# Fitting a minibinder to a DUF4258 domain-containing protein

Let's begin with the surface the binder covers. On our target, a DUF4258 domain-containing protein from Terriglobia, it spans helices, strands and loops, mixing hydrophobic side chains with acidic and basic ones.

Here is the target: MNRRLSKQEAQKLLRYCAENGVVEPHPHFLSALRDDGLDLLDAMPVLKSGIVYDEPEFDVRFRQWRYKVEGKESGGRWLMIVFTFRADDETLLITAYLKAAGGRRG

And here is the starting minibinder, 90 residues long: MINKEDLLKVLDIVEEEYSPGSERLQRVNKALKEVVKERVKSGKVTFEELKEASIEAVEGEPEKYRKRAGDLARIIKGFYNLYLKRKAAQ

Structure prediction before any mutation:
Amino acid sequence: MNRRLSKQEAQKLLRYCAENGVVEPHPHFLSALRDDGLDLLDAMPVLKSGIVYDEPEFDVRFRQWRYKVEGKESGGRWLMIVFTFRADDETLLITAYLKAAGGRRG
Amino acid sequence: MINKEDLLKVLDIVEEEYSPGSERLQRVNKALKEVVKERVKSGKVTFEELKEASIEAVEGEPEKYRKRAGDLARIIKGFYNLYLKRKAAQ
């Protein structure tokens, strides 16, 4: 997908992909989760119920808009996931990292 | 309806590409493959059968993951659809 989505659009579409579409984890995303003692099952709550607070960022290297979603993973820690969309029903998870507790921004 | 042979190939892909570094996901994926092989007698799998297999595969996990059985089944179904799209594009 080449179009820039708003924060609210990206959040809604990500939830749709997680419930009805395709979630494709990039090897780097899986490696990042593993480094934090997490796996794909731990990330699912963030995809379904997380919040997109940050503005989209354009990645000039890959010519893609990237988004960030954050929320509690299965074990209760605050997880940030960087993602993009390959299609209207397909998200690619690029990387993830843990944030300090209460990582929301106003 | 899900083709059983294609579903098992998708579960092989999950095992090889998505589960490295996660013993839990490896165990769940292996259990799901065995349940599908043992319990589904036809060459086709209904979504309800996939969901039931997913629930059985996570029985040893904390309650929060058992509640996620529908999510697991939907993810696998989504990967199955992606697999079919890519296979047809060859």

The binder's fourth helix supplies most of the contacts, with help from helices 1 and 2 and the loop between them. Every structure and binding change we discuss is computed by a model, not measured. Mutations are always in the binder, and we compare each mutant with the working design, the best one so far, which changes only when a mutant improves on it.

## 1. N81K

We start with N81K in helix 4, and predicted affinity increases sharply. The asparagine has no stable partner, whereas lysine hydrogen-bonds to the backbone of target N20 and lies against target V22. Its longer reach probably makes the difference. We carry N81K forward.

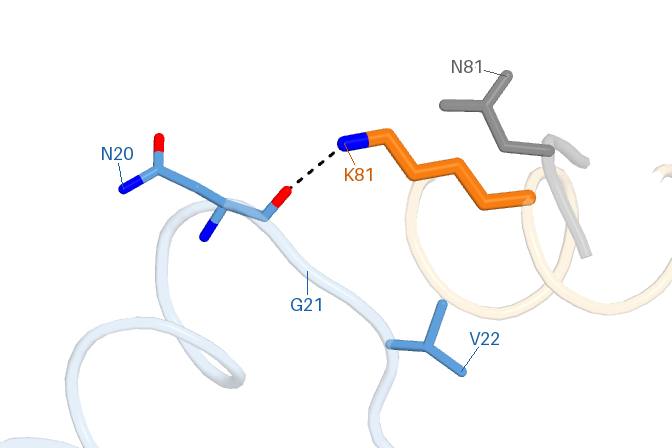
N81K beside target N20, G21 and V22, with the old side chain in gray, the new one in orange and target residues in blue. Here and below, any dashes link polar atoms that lie close in one sampled model; a bond that most other predictions lack is treated as absent in the text.

## 2. Y18E and R86L

With Y18E in helix 1 and R86L in helix 4, the mutant underperforms heavily in silico. Binder Y18 normally rests on target P25 and L30, while binder R86 forms a salt bridge with target E24. The mutant has no reliably predicted binding arrangement. A charge facing hydrophobic residues could be responsible, as could the missing salt bridge.

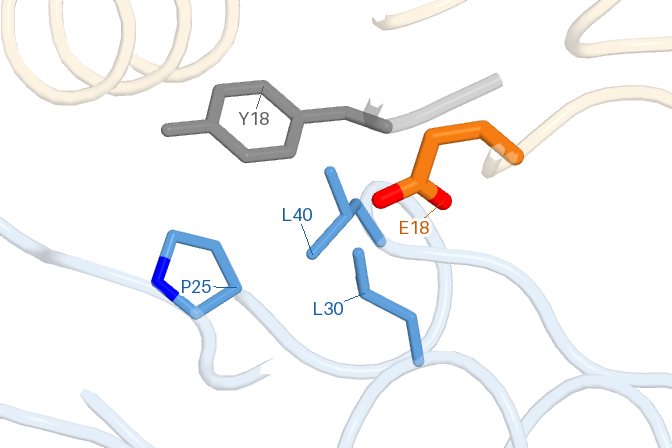
Y18E near target P25, L30 and L40.

## 3. G70L and I75L

G70L and I75L, both in helix 4, give a mutant that outperforms the working design in silico. Position 70 makes no lasting target contact either way. Leucine at 75 keeps target L40 and M44 and adds V23, suggesting a better hydrophobic fit. Elsewhere, binder L25 meets target D39, and binder R74 loses its salt bridge to target E19. We cannot divide the credit, and both mutations join the working design.

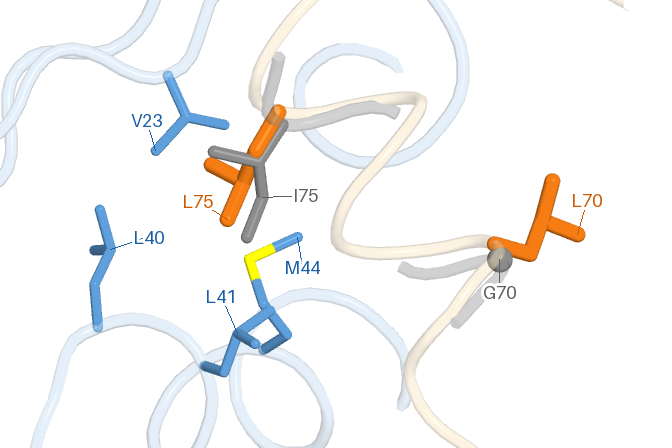
I75L and G70L, shown with target V23, L40, L41 and M44.

## 4. D71N and L75F

Staying in helix 4, we take D71N with L75F, and predicted affinity decreases steeply. Asparagine still touches target M44 but gives up the salt bridge to target K48. Phenylalanine extends to target P25, while binder F79 loses that same contact. The lost charge, crowding by the ring, or both may explain the drop.

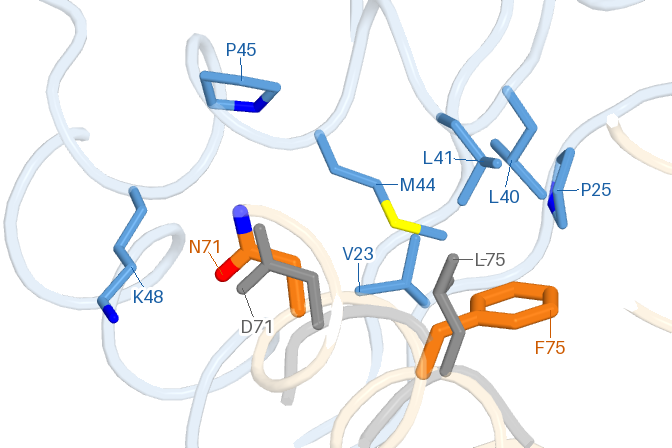
L75F and D71N among target V23, P25, L40, L41, M44, P45 and K48.

## 5. P20E and R68F

Pairing P20E in the loop with R68F in helix 4 leaves predicted affinity about the same. Position 20 exchanges a backbone hydrogen bond to target R34 for a salt bridge. Position 68 leaves target P45 for L41 and S74, and no longer holds a positive charge near target K48. These trades bring no net gain, so we keep neither.

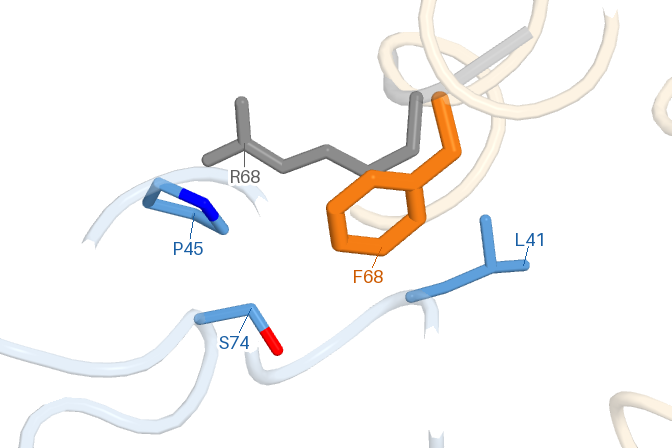
R68F with target L41, P45 and S74.

## 6. P20D and K64L

The mutant carrying P20D and K64L roughly ties with the working design in silico. Aspartate also replaces the backbone hydrogen bond to target R34 with a salt bridge, while binder Y18 loses target L30. Position 64, in helix 4, only grazes the target around S74 with either side chain.

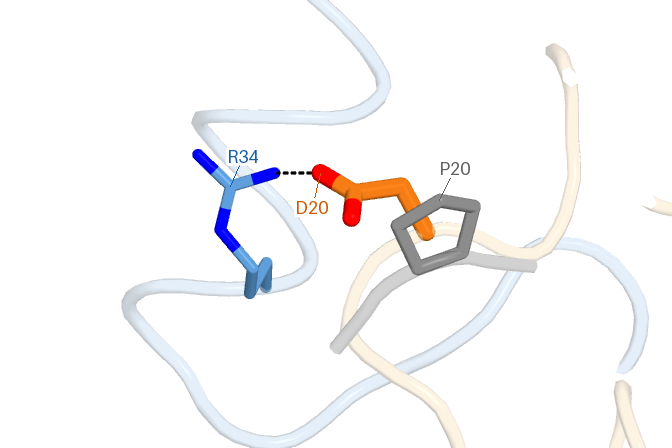
P20D next to target R34.

## 7. D71E and L72W

Next come D71E and L72W in helix 4, and predicted affinity holds steady. Glutamate leaves target M44 but preserves the salt bridge to target K48. Tryptophan spreads from target L41 onto L40 and M44, while binder L75 loses target L40. The larger ring may partly be taking over surface that is already covered.

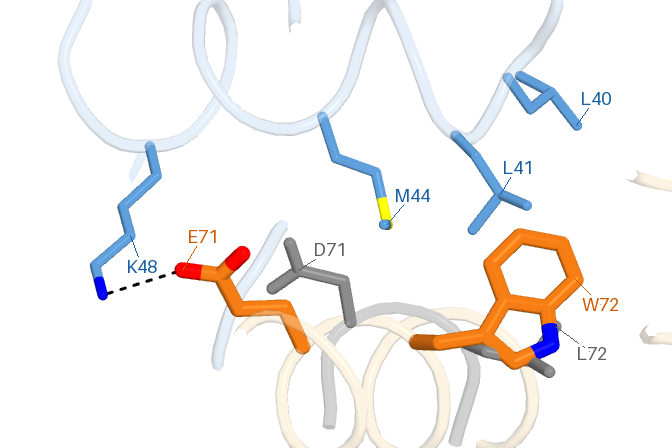
D71E and L72W with target L40, L41, M44 and K48.

## 8. E17K and L75V

Predicted affinity hardly moves with E17K and L75V. Position 17, in helix 1, just brushes target L30 whichever charge it carries. The shorter valine keeps target M44 but loses V23 and L40. We might expect a penalty for that, and the contacts don't explain its absence.

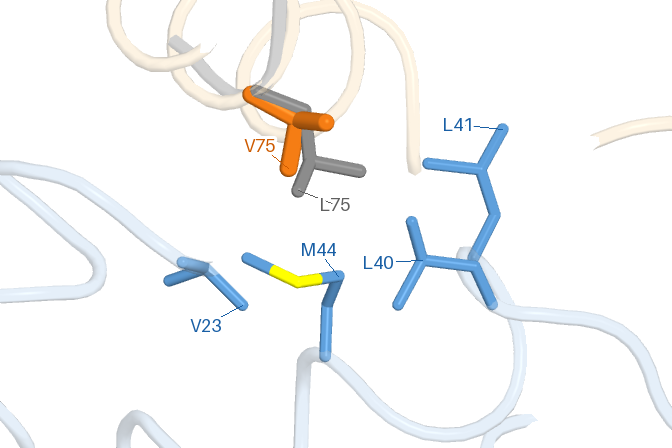
L75V facing target V23, L40, L41 and M44.

## 9. Y18M

On its own, Y18M performs much like the working design in silico. Methionine lies against target P25 and L30 just as tyrosine does. This suggests that hydrophobic bulk is enough here, with or without an aromatic ring.

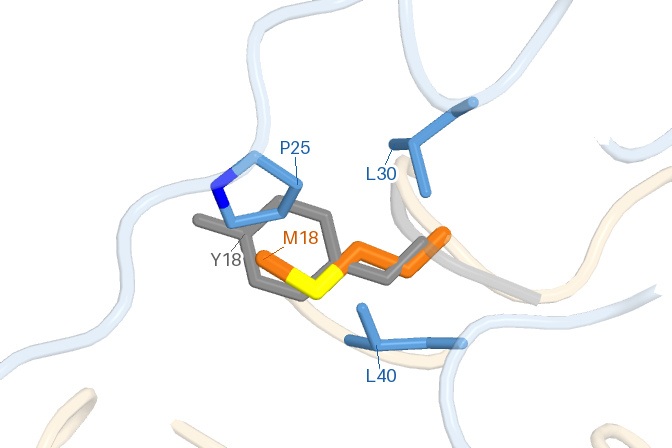
Y18M alongside target P25, L30 and L40.

## 10. R74M

With R74M in helix 4, predicted affinity decreases. Methionine still touches target E19 and removes a like charge near target K48, but it cannot make arginine's hydrogen bond to the target E19 backbone. Binder L75 also slips off target V23. The hydrogen bond is plausibly worth more than the relief from repulsion, and arginine stays.

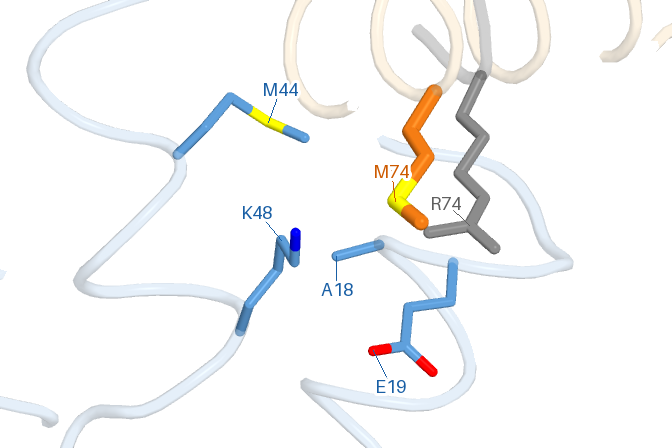
R74M near target A18, E19, M44 and K48.

## 11. R24Y and K85P

Combine R24Y in helix 2 with K85P in helix 4, and the mutant underperforms by a wide margin in silico. Tyrosine settles on target L41 in place of arginine's salt bridges to target D39 and D42. Proline removes the salt bridge to target E90 and may distort the helix. Either mutation could account for much of the loss.

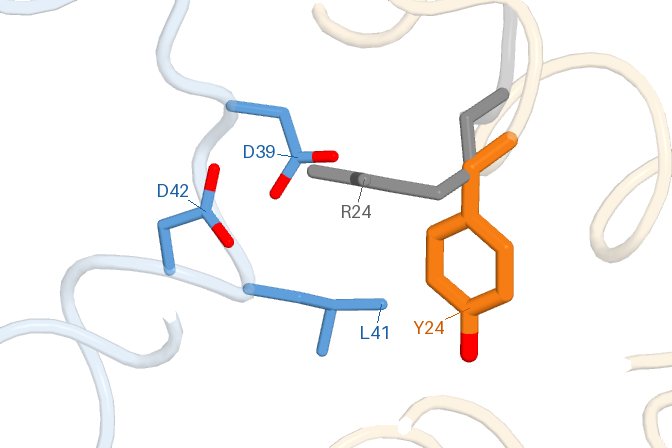
R24Y with target D39, L41 and D42.

## 12. P20R

Back in the loop, P20R leaves predicted affinity essentially unchanged. The hydrogen bond to target R34 survives, as it comes from the binder's backbone. Taken with the acidic variants, this suggests that the side chain at 20 matters little.

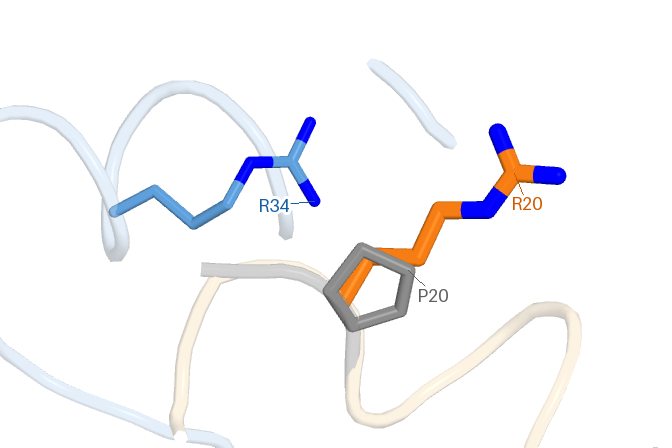
P20R beside target R34.

## 13. G21E

One position along, G21E is on a par with the working design in silico. Glycine scarcely reaches target R34, whereas glutamate rests against it and forms a salt bridge. Binder Y18 loses target L30, which may offset the gain, or the charge pair may simply add little.

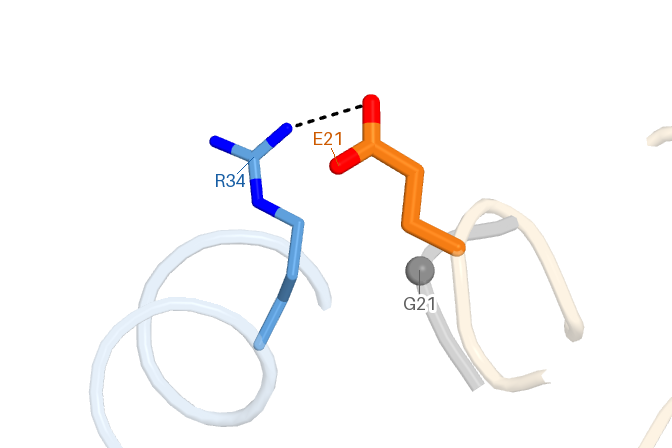
G21E next to target R34.

## 14. K81N and K85R

When K81N is paired with K85R, predicted affinity decreases. The restored asparagine still touches target V22, but hydrogen-bonds to the backbone of target G21 instead of N20. Arginine keeps the salt bridge to target E90 and adds target D89. Given our first mutant, losing lysine at 81 is the likelier cause, though this pair doesn't isolate it.

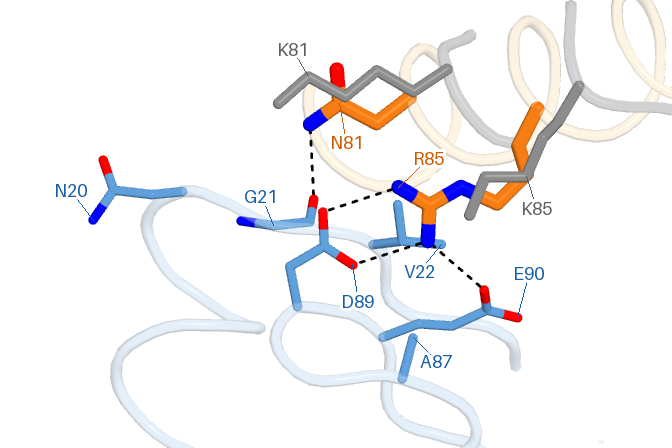
K81N and K85R with target N20, G21, V22, A87, D89 and E90.

## 15. G21E and Y65L

G21E together with Y65L in helix 4 makes no appreciable difference to predicted affinity. This time glutamate meets target R34 through packing and a backbone hydrogen bond. Leucine holds on to target L41 but lacks tyrosine's hydrogen bond to target D39, which therefore looks dispensable.

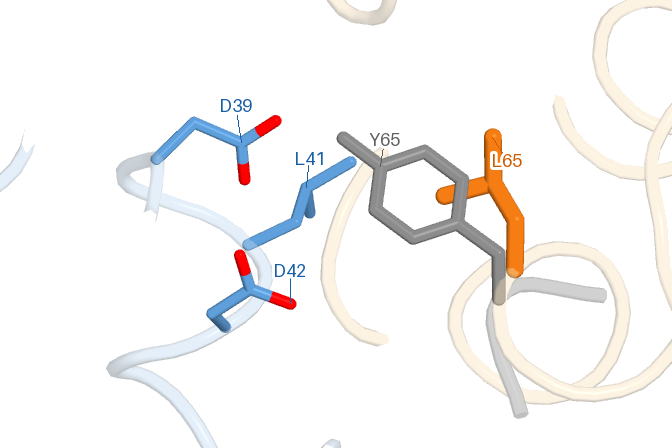
Y65L near target D39, L41 and D42.

## 16. Y65F

Y65F removes only a hydroxyl group, and predicted affinity stays level. The ring leaves target D39 and L41 and merely skims target D42 and S74. So position 65 seems to contribute less than its contacts would suggest.

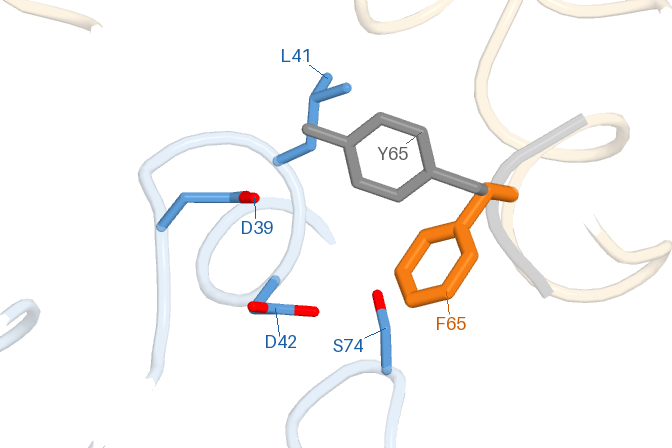
Y65F with target D39, L41, D42 and S74.

## 17. D71G and L82F

With D71G and L82F in helix 4, we see a large decrease in predicted affinity. Glycine forfeits the salt bridge to target K48 and may loosen the helix. Phenylalanine touches target V22 and E24 as leucine does, but binder R86 loses its salt bridge to target E24. Both mutants that remove the charge at 71 fare poorly, which implicates it, although each carries another mutation.

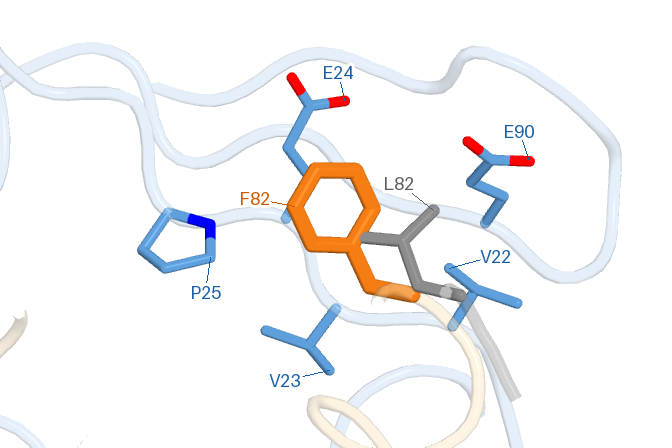
L82F among target V22, V23, E24, P25 and E90.

## 18. R68E

Reversing a charge with R68E leaves the mutant about even with the working design in silico. The side chain moves from target P45 to L41 and hydrogen-bonds to target S74. It escapes the like charge of target K48 only to meet that of target D42, so the effects may cancel.

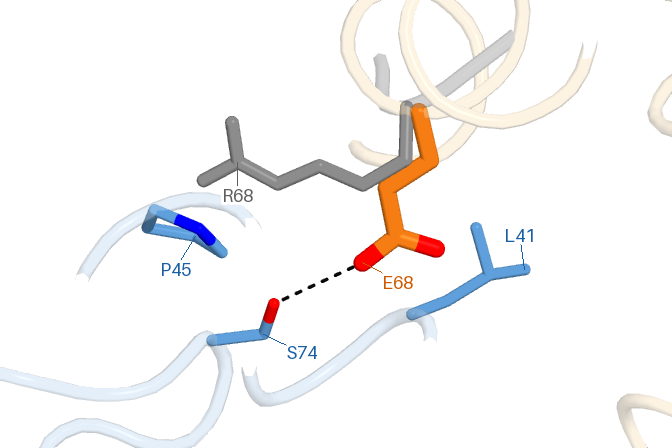
R68E beside target L41, P45 and S74.

## What this target wants

Our best design overall is mutant 3, carrying N81K, G70L and I75L, with predicted affinity far above that of the start.

Its sequence is: MINKEDLLKVLDIVEEEYSPGSERLQRVNKALKEVVKERVKSGKVTFEELKEASIEAVEGEPEKYRKRALDLARLIKGFYKLYLKRKAAQ

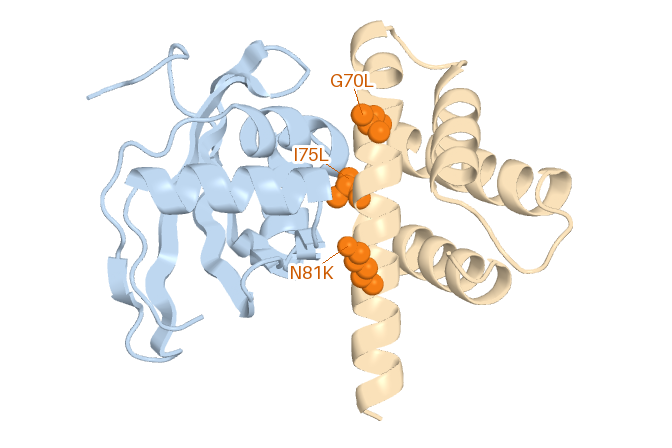
The final complex, with the target in pale blue, the binder in pale orange and the side chains from G70L, I75L and N81K as orange spheres.

The predictions favor a binder whose fourth helix combines hydrophobic packing with long polar side chains. The clearest evidence is for lysine at 81 and arginine at 74, which reach the target backbone at N20 and E19. They also favor an aliphatic residue at 75, leucine in our best design, over target V23, L40 and M44, and tyrosine or methionine at 18 against target P25 and L30.

Paired mutations suggest, less firmly, keeping the complementary charges: an acid at binder 71 for target K48, and basic residues at binder 24 for target D39 and D42, at 85 for target E90, and at 86 for target E24. Binder positions 20, 21, 65 and 68 tolerate the changes tried, and new salt bridges to target R34 bring no predicted gain.

The predictions argue against giving up those backbone hydrogen bonds or complementary charges. They also counsel caution with a charge at binder 18, phenylalanine at 75 or 82, and a new glycine or proline in helix 4, though we see each of these only alongside another mutation.